Redesigning a minibinder against a Gp138 N-terminal domain protein

The target is the phage protein Gp138 N-terminal domain-containing protein from Domibacillus aminovorans, possibly just one domain of it: MAEDTNFFVRYAEEIGAQIHVAAPARVVSVYGTTSADVQTLYKTEEDDGHFIQAVPILKHVGLVSEGDVVYVSFADRPLDHMNGNKSFVPEFSGRHRVIDGVIIGVFPS

The starting design is a 66-residue helical minibinder: LSSKTRRKIIRLGRRAIKSGGSSKDLIELTKVLKKQKGVSPRHIRYINRAIYDGNEDEFIRLIKEL

The two are predicted to dock like this:
Amino acid sequence: MAEDTNFFVRYAEEIGAQIHVAAPARVVSVYGTTSADVQTLYKTEEDDGHFIQAVPILKHVGLVSEGDVVYVSFADRPLDHMNGNKSFVPEFSGRHRVIDGVIIGVFPS
Amino acid sequence: LSSKTRRKIIRLGRRAIKSGGSSKDLIELTKVLKKQKGVSPRHIRYINRAIYDGNEDEFIRLIKEL
Repeated sequence: MAEDTNFFVRYAEEIGAQIHVAAPARVVSVYGTTSADVQTLYKTEEDDGHFIQAVPILKHVGLVSEGDVVYVSFADRPLDHMNGNKSFVPEFSGRHRVIDGVIIGVFPS
Repeated sequence: LSSKTRRKIIRLGRRAIKSGGSSKDLIELTKVLKKQKGVSPRHIRYINRAIYDGNEDEFIRLIKEL
């Protein structure tokens, strides 16, 4: 009984740790005005934050520069197949993955 | 891409796949990829996804398109 409860608590914690909602990230490099390489600011003593290549930047955000701190939203589903305003079937599986981030804002400097 | 550069990219990508997309490995790979003329951000993004997925076949396919 207590052993079953401990298993489910650990299982739930493991699942929760894999669900990424949003995180601040440092801009490491940019690709014009449309995307940037970023590294999330959260880390542990053992591991640096996630490095994510070519994260899309929403149009309203505008110019982003190296060293800026941006806020990255991790999409419910992959966006790579999106084409304008048309409905689409996500090209890849997965939910709330760090690879499926979008830069939604820039923190004040 | 020169044959030497392509082999380097493949070696770095396989290492990144093996480490599950560690920041160290991805940063090193990114430095090489960004130096290559004509490599689009969309192509880099697909490469990054293949690495996070551990999908070596897709990674190799994407590199051969460069």

The binder's second helix lies over target strands bearing Y31, Q39 and F51. Its third helix runs past target Q53 to loops where acidic D80, E91 and D100 sit among F92, I99 and R97. All structures and binding outcomes here are computed, not measured. Each step makes replacements in the binder and compares the result with the reference, the best design so far, which changes only when a variant beats it.

Step 1 makes the replacements K34A, I44F and Y46L. K34 and I44 both touch target Y31, while Y46 rests on target D80 and F92 and hydrogen-bonds to target E91. The modelled interface deteriorates sharply, and no reliable binding position emerges. Losing polar contacts at both ends of the site may be responsible.

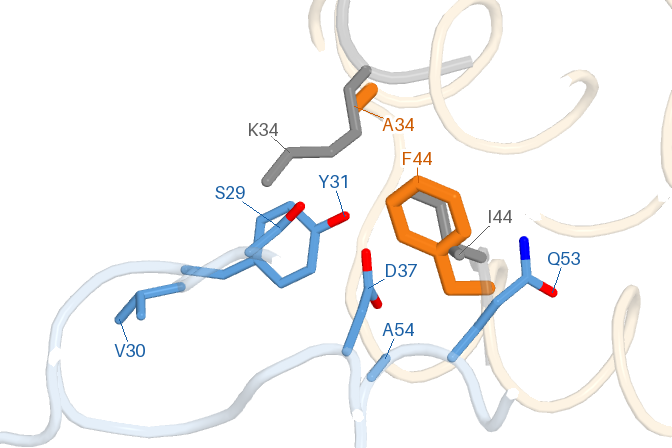
I44F and K34A near target S29, Y31 and Q53, with old side chains in gray, new ones in orange and target residues in blue. Here and below, any dashes link polar atoms that lie close in one sampled model; the discussion ignores those that don't recur across predictions.

Step 2 tries L26R, L33Q and I44V. L26 lies against target F51, L33 grazes target Q53, and I44 contacts target Y31 and Q53. This variant is expected to be a weaker binder. R26 and V44 keep their partners and Q33 hydrogen-bonds to target Q53, but the binder's N48 loses its hydrogen bonds to that residue, perhaps a poor exchange.

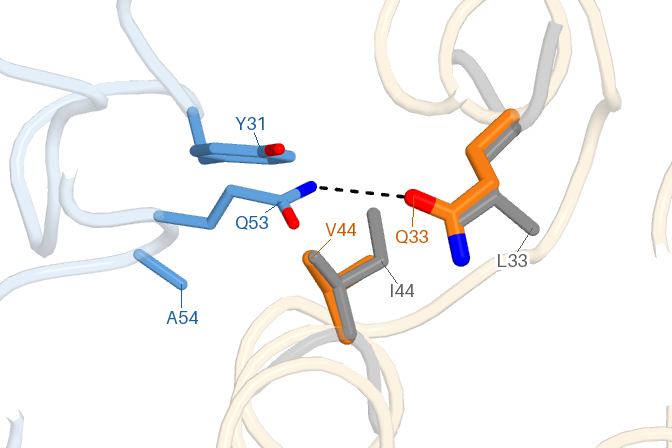
I44V and L33Q beside target Y31, Q53 and A54.

Step 3 combines P41L, R49F and D53E. P41 touches target Y31, R49 forms salt bridges with target D80 and D100, and D53 pairs with target R97. A much weaker binder is expected, with no dependable placement on the target. Phenylalanine cannot offset those two acids, which may explain part of the loss.

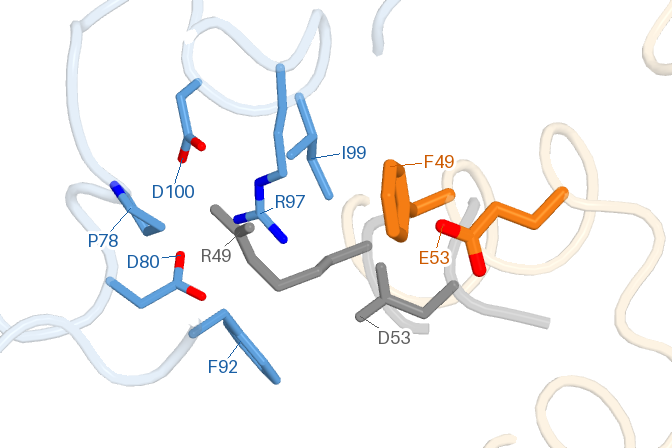
R49F and D53E with target D80, F92, R97 and D100.

In step 4, L26F, R42K and R49T alter the leucine on target F51, an arginine that hydrogen-bonds to the backbone of target D80, and the arginine bridging target D80 and D100. The modelled interface deteriorates badly, leaving the docking uncertain. Threonine is short and neutral, so it probably cannot do arginine's job.

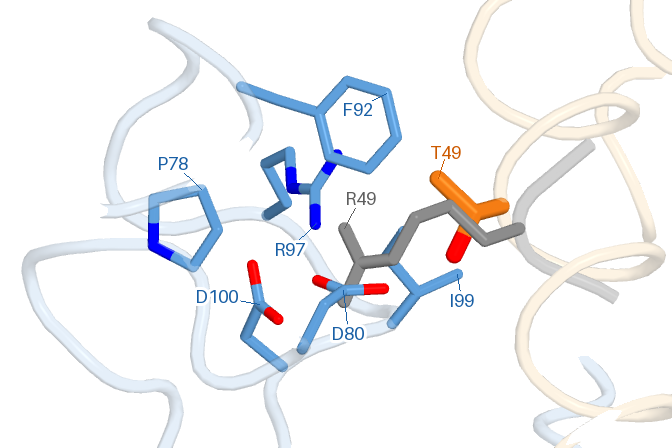
R49T among target P78, D80, F92 and D100.

Step 5 introduces P41F, Y46H and N48M. P41 meets target Y31, Y46 bonds to target E91, and N48 hydrogen-bonds to both the side chain and backbone of target Q53. The expected result is a far weaker binder that finds no settled position. Methionine lacks asparagine's amide, one plausible cause among several.

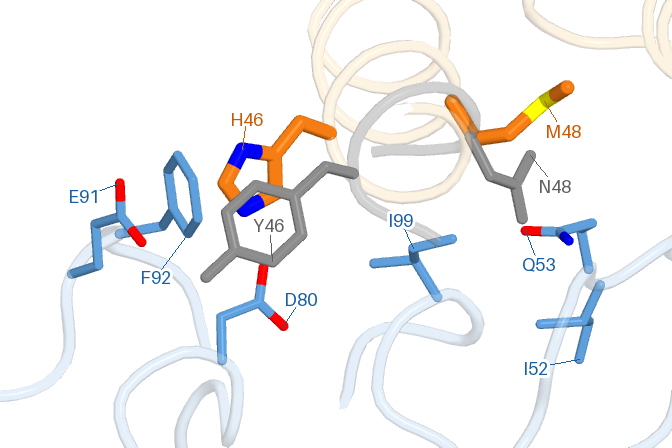
N48M and Y46H with target Q53, E91, F92 and I99.

Step 6 brings together R42K, Y46Q and R49Q, all at residues that contact target D80. The modelled interface deteriorates severely, and the complex cannot be predicted with confidence. Glutamine can hydrogen-bond, but it has neither a charge nor a ring, suggesting that polarity alone is insufficient here.

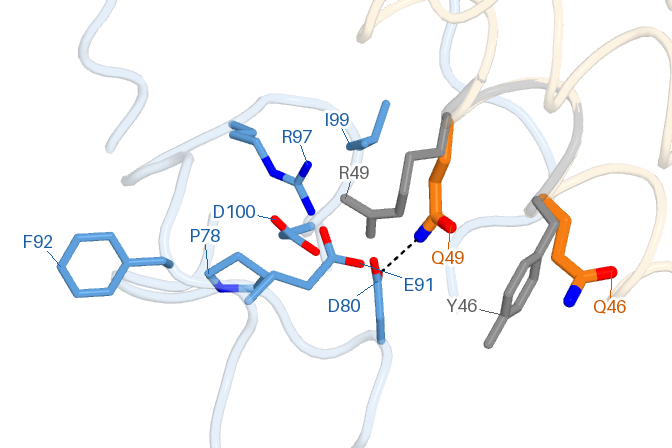
R49Q and Y46Q facing target D80, E91, F92 and D100.

Step 7 tests I27R, I44M and I63V. I27 rests on target F51, I44 touches target Y31 and Q53, and I63, in the fourth helix, has no lasting contact. The modelled interface improves, and all three replacements enter the reference. R27 stays against target F51 and adds a hydrogen bond to target Q39, M44 keeps isoleucine's partners, and the binder's K34 gains a salt bridge to target D37. Arginine may suit position 27 because its stem can cover a ring while its tip bonds, though no replacement is tested alone.

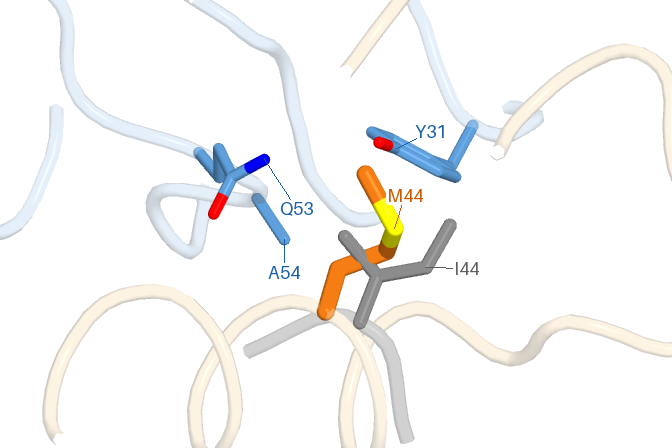
I44M next to target Y31, Q53 and A54.

Step 8 applies K34A, Y46R and D53G. K34 engages target S29, V30, Y31 and D37, Y46 lies across target D80, E91 and F92, and D53 pairs with target R97. This design is expected to bind much more weakly. R46 forms a salt bridge with target E91 but gives up the ring's packing, while A34 and G53 hardly reach the target. The new charge pair apparently cannot cover those losses.

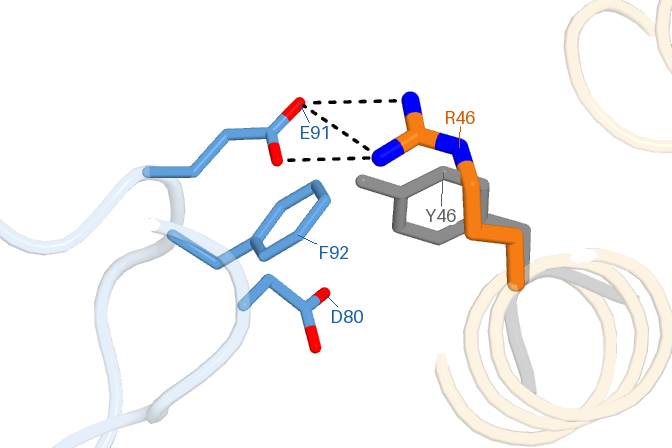
Y46R beside target D80, E91 and F92.

Step 9 makes Y46L, R49Y and Y52E. Y46 and R49 share target D80 and F92, while Y52 covers target V98 and I99 and hydrogen-bonds to the backbone of target F51. The modelled interface deteriorates greatly. Y49 makes extensive contacts, including a hydrogen bond to target D100, but target D80 loses its salt bridges from both positions 45 and 49. L46 merely brushes the surface and E52 retains only target I99. Packing at 49 seems unable to make up for the missing charges and rings.

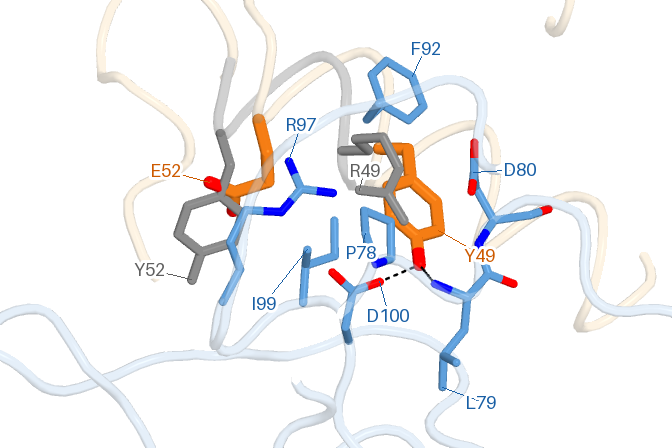
R49Y and Y52E with target L79, D80, F92, I99 and D100.

Step 10 tries L33Y, M44Q and R49H. L33 skims target Q53, M44 leans on target Y31 and Q53, and R49 bridges target D80 and D100. A weaker binder is expected. Q44 hydrogen-bonds to target Y31 and H49 to target D100, while Y33 adds little. The salt bridges at 49 vanish and the second helix loses contacts with target Q39 and F51, which together probably outweigh the new bonds.

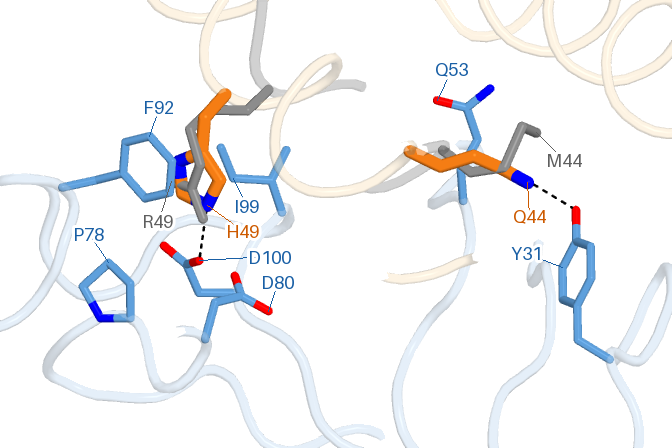
R49H and M44Q with target Y31, Q53, D80 and D100.

Step 11 combines S23D, L26Q and R49Q. S23 hydrogen-bonds to target Q39 and the backbone of target G49 and F51, L26 touches that phenylalanine, and R49 pairs with target D80 and D100. The modelled interface deteriorates drastically, with no trustworthy arrangement. Adding a negative charge and removing a positive one may be unfavorable against this acidic surface.

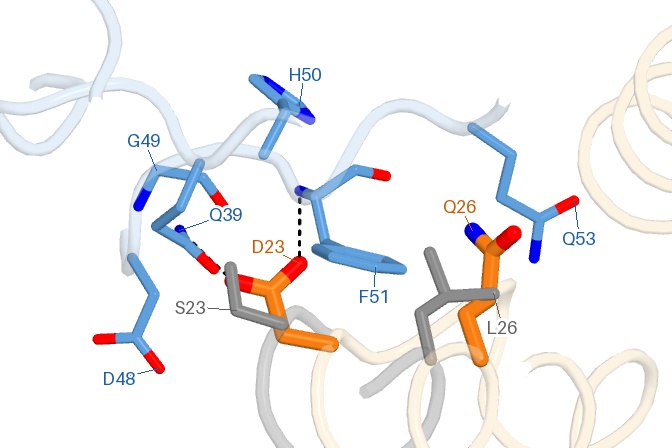
S23D and L26Q near target Q39, D48, G49 and F51.

In step 12 the replacements are M44L, Y52F and D53T, at residues touching target Y31 and Q53, target F51, V98 and I99, and target R97, respectively. The variant is expected to be a far weaker binder. F52 preserves the hydrophobic contacts but has no hydroxyl for the backbone bond, T53 loses the salt bridge, and L44 loses target Q53. The binder's K34 also releases target D37, so the cost is probably shared.

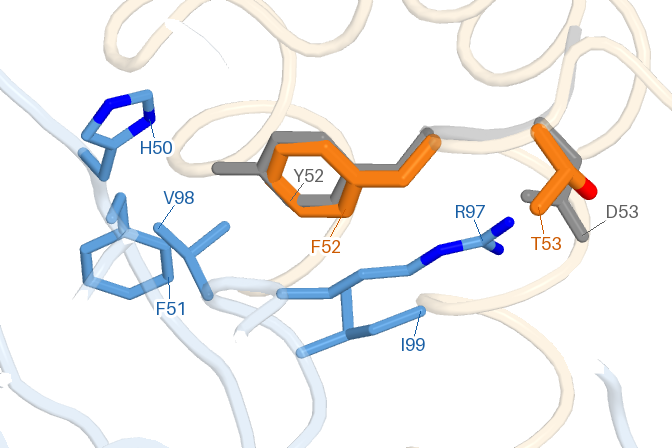
Y52F and D53T beside target F51, R97, V98 and I99.

Step 13 introduces R45L, Y46F and D53Y. R45 forms salt bridges with target D80 and D100, Y46 bonds to target E91, and D53 pairs with target R97. The modelled interface deteriorates steeply, and the binder's placement becomes unreliable. The charges and hydroxyl behind those links are gone, and extra hydrophobicity seems a poor substitute.

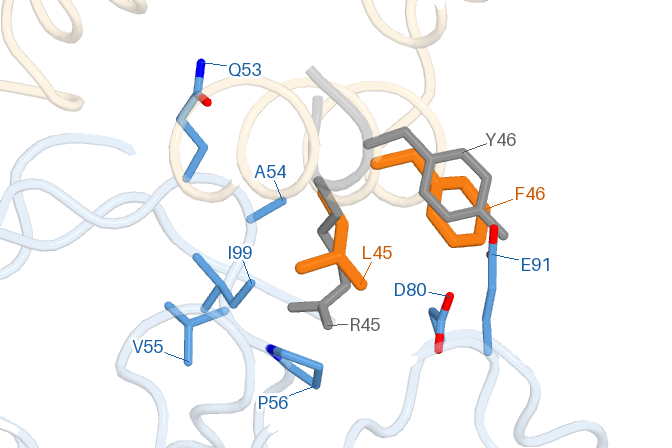
R45L and Y46F with target P56, D80 and E91.

Step 14 tests T5V, T30S and L33R. T5, in the first helix, makes no persistent contact, T30 touches target F51 and bonds to target Q53, and L33 only brushes that glutamine. The design is expected to be a stronger binder and becomes the reference. S30 hydrogen-bonds to target D37, while R33 forms a salt bridge with it and both touches and bonds to target Y31. The binder's K34 lets go of target S29 and V30, but the new network around the aspartate plausibly more than compensates.

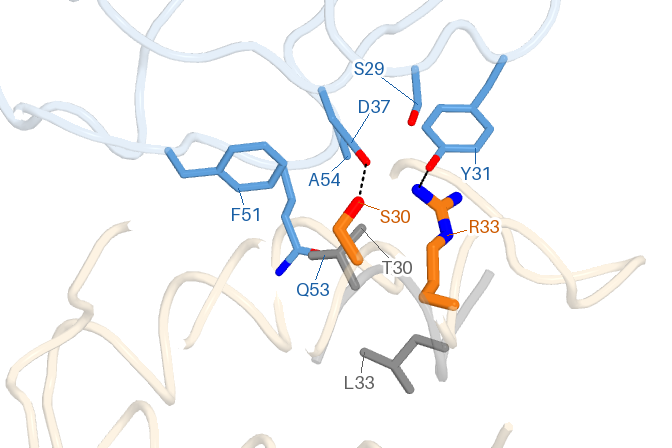
T30S and L33R around target Y31, D37, F51 and Q53.

Step 15 makes L26N, R42K and Y46K. L26 rests on target F51, R42 bonds to the backbone of target D80, and Y46 spans target D80, E91 and F92. The modelled interface deteriorates. N26 still touches target F51, but neither lysine holds a lasting contact. Positive charge alone seems inadequate here, perhaps because lysine lacks arginine's broad bonding tip and tyrosine's flat face.

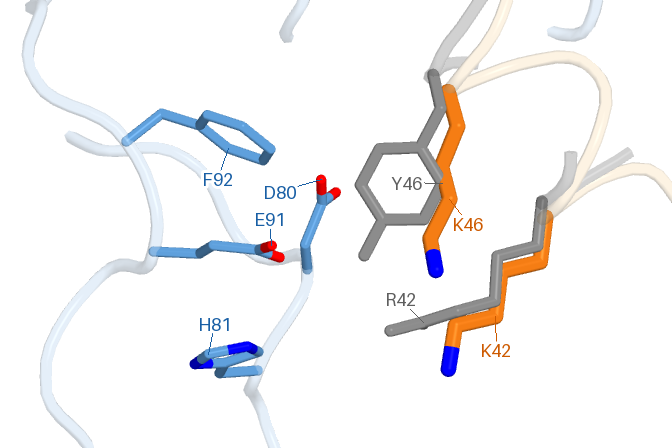
Y46K and R42K near target D80, H81, E91 and F92.

Step 16 applies R27V, L29K and R45E. R27 contacts target Q39 and F51, L29 grazes target Q53, and R45 touches target A54 and P56 while pairing with target D80. A much weaker binder is expected, and its position is unresolved. Glutamate at 45 would put a negative charge beside target D80, a likely source of repulsion.

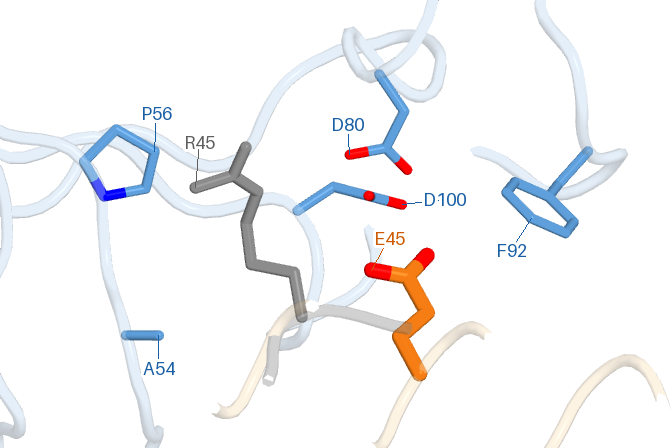
R45E, laid onto the earlier design's pose, with target P56, D80 and D100.

Step 17 tries R27N, R45F and Y52M. The old residues bond to target Q39, target D80 and the backbone of target F51, respectively. The modelled interface deteriorates heavily, yielding no convincing complex. As with leucine and glutamate, phenylalanine at 45 cannot form the salt bridge, although the accompanying replacements could also matter.

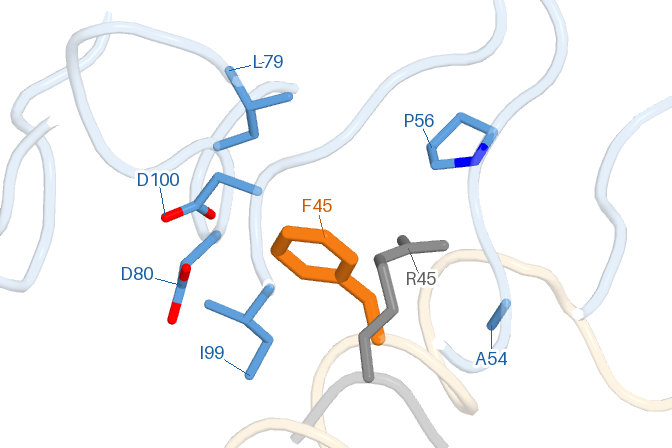
R45F among target A54, P56, D80 and D100.

Step 18 combines S23N, D25Y and P41D. S23 bonds to target Q39 and the backbone of target G49 and F51, D25 has no stable contact, and P41 touches target S35. The modelled interface improves, and the reference takes on all three. N23 keeps the backbone bonds and rests against target H50 and F51, D41 hydrogen-bonds to target T34 and S35, and the binder's K34 pairs with target E66. Some contacts with target Y31 and A54 lapse. Aspartate probably suits the two target hydroxyl residues better than proline does. Y25 stays clear of the target, so contacts reveal no role for it.

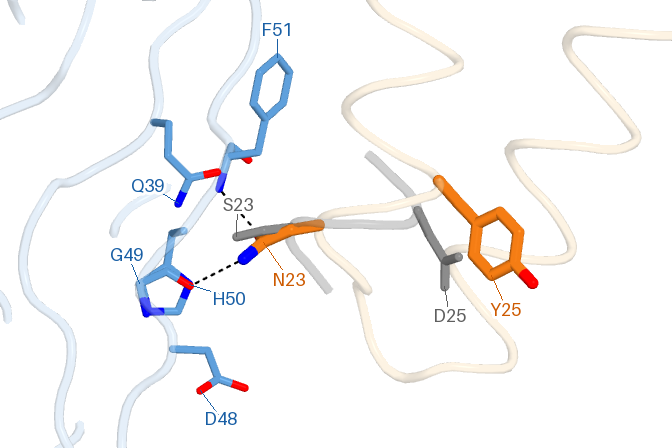
S23N and D25Y near target Q39, G49, H50 and F51.

Step 19 introduces L29A, S30R and D53E. L29 skims target Q53, S30 contacts target D37, F51 and Q53, and D53 pairs with target R97. This variant is expected to be a far weaker binder. E53 keeps its salt bridge, but R30 reaches toward target S29 and E66, and the binder's N23 loses its backbone bonds. The larger side chain at 30 may displace the second helix.

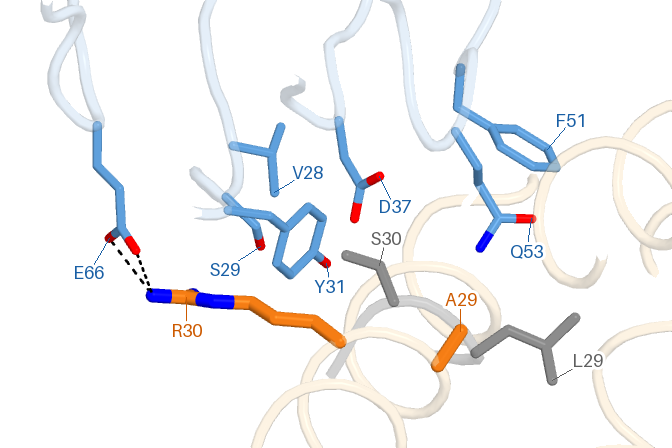
S30R and L29A with target S29, D37, F51 and E66.

The best design overall comes from step 18 and carries T5V, S23N, D25Y, I27R, T30S, L33R, P41D, I44M and I63V. Its complex is confidently predicted, and it is expected to be a much stronger binder than the start: LSSKVRRKIIRLGRRAIKSGGSNKYLRELSKVRKKQKGVSDRHMRYINRAIYDGNEDEFIRLVKEL

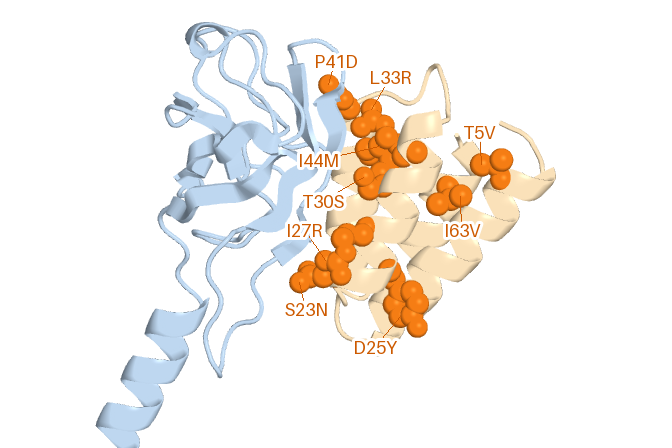
The final complex, with the target in pale blue, the binder in pale orange and side chains that differ from the start as orange spheres.

What does this target want? Because replacements came in groups, the lessons for single positions are inferences. On the binder's third helix, the predictions favor R45 and R49 against the target's acidic D80 and D100 patch, R42 at the backbone of target D80, and D53 opposite target R97. They favor tyrosines at 46 and 52, where a ring covers target F92 or V98 and I99 and a hydroxyl can bond nearby, along with the amide of N48 at target Q53. Every variant that changes one of these residues fares worse in the models.

The predicted gains come along the target's strands. There the models favor N23 at the backbone of target G49 and F51, L26 and R27 over the F51 ring, a small polar residue at 30 near target D37, R33 on target Y31, K34 toward target E66, aspartate at 41 by target T34 and S35, and flexible methionine at 44. They argue against bulk at 30, neutral or acidic replacements for the third helix's arginines, and trading either interface tyrosine for a side chain that offers only packing or only polarity.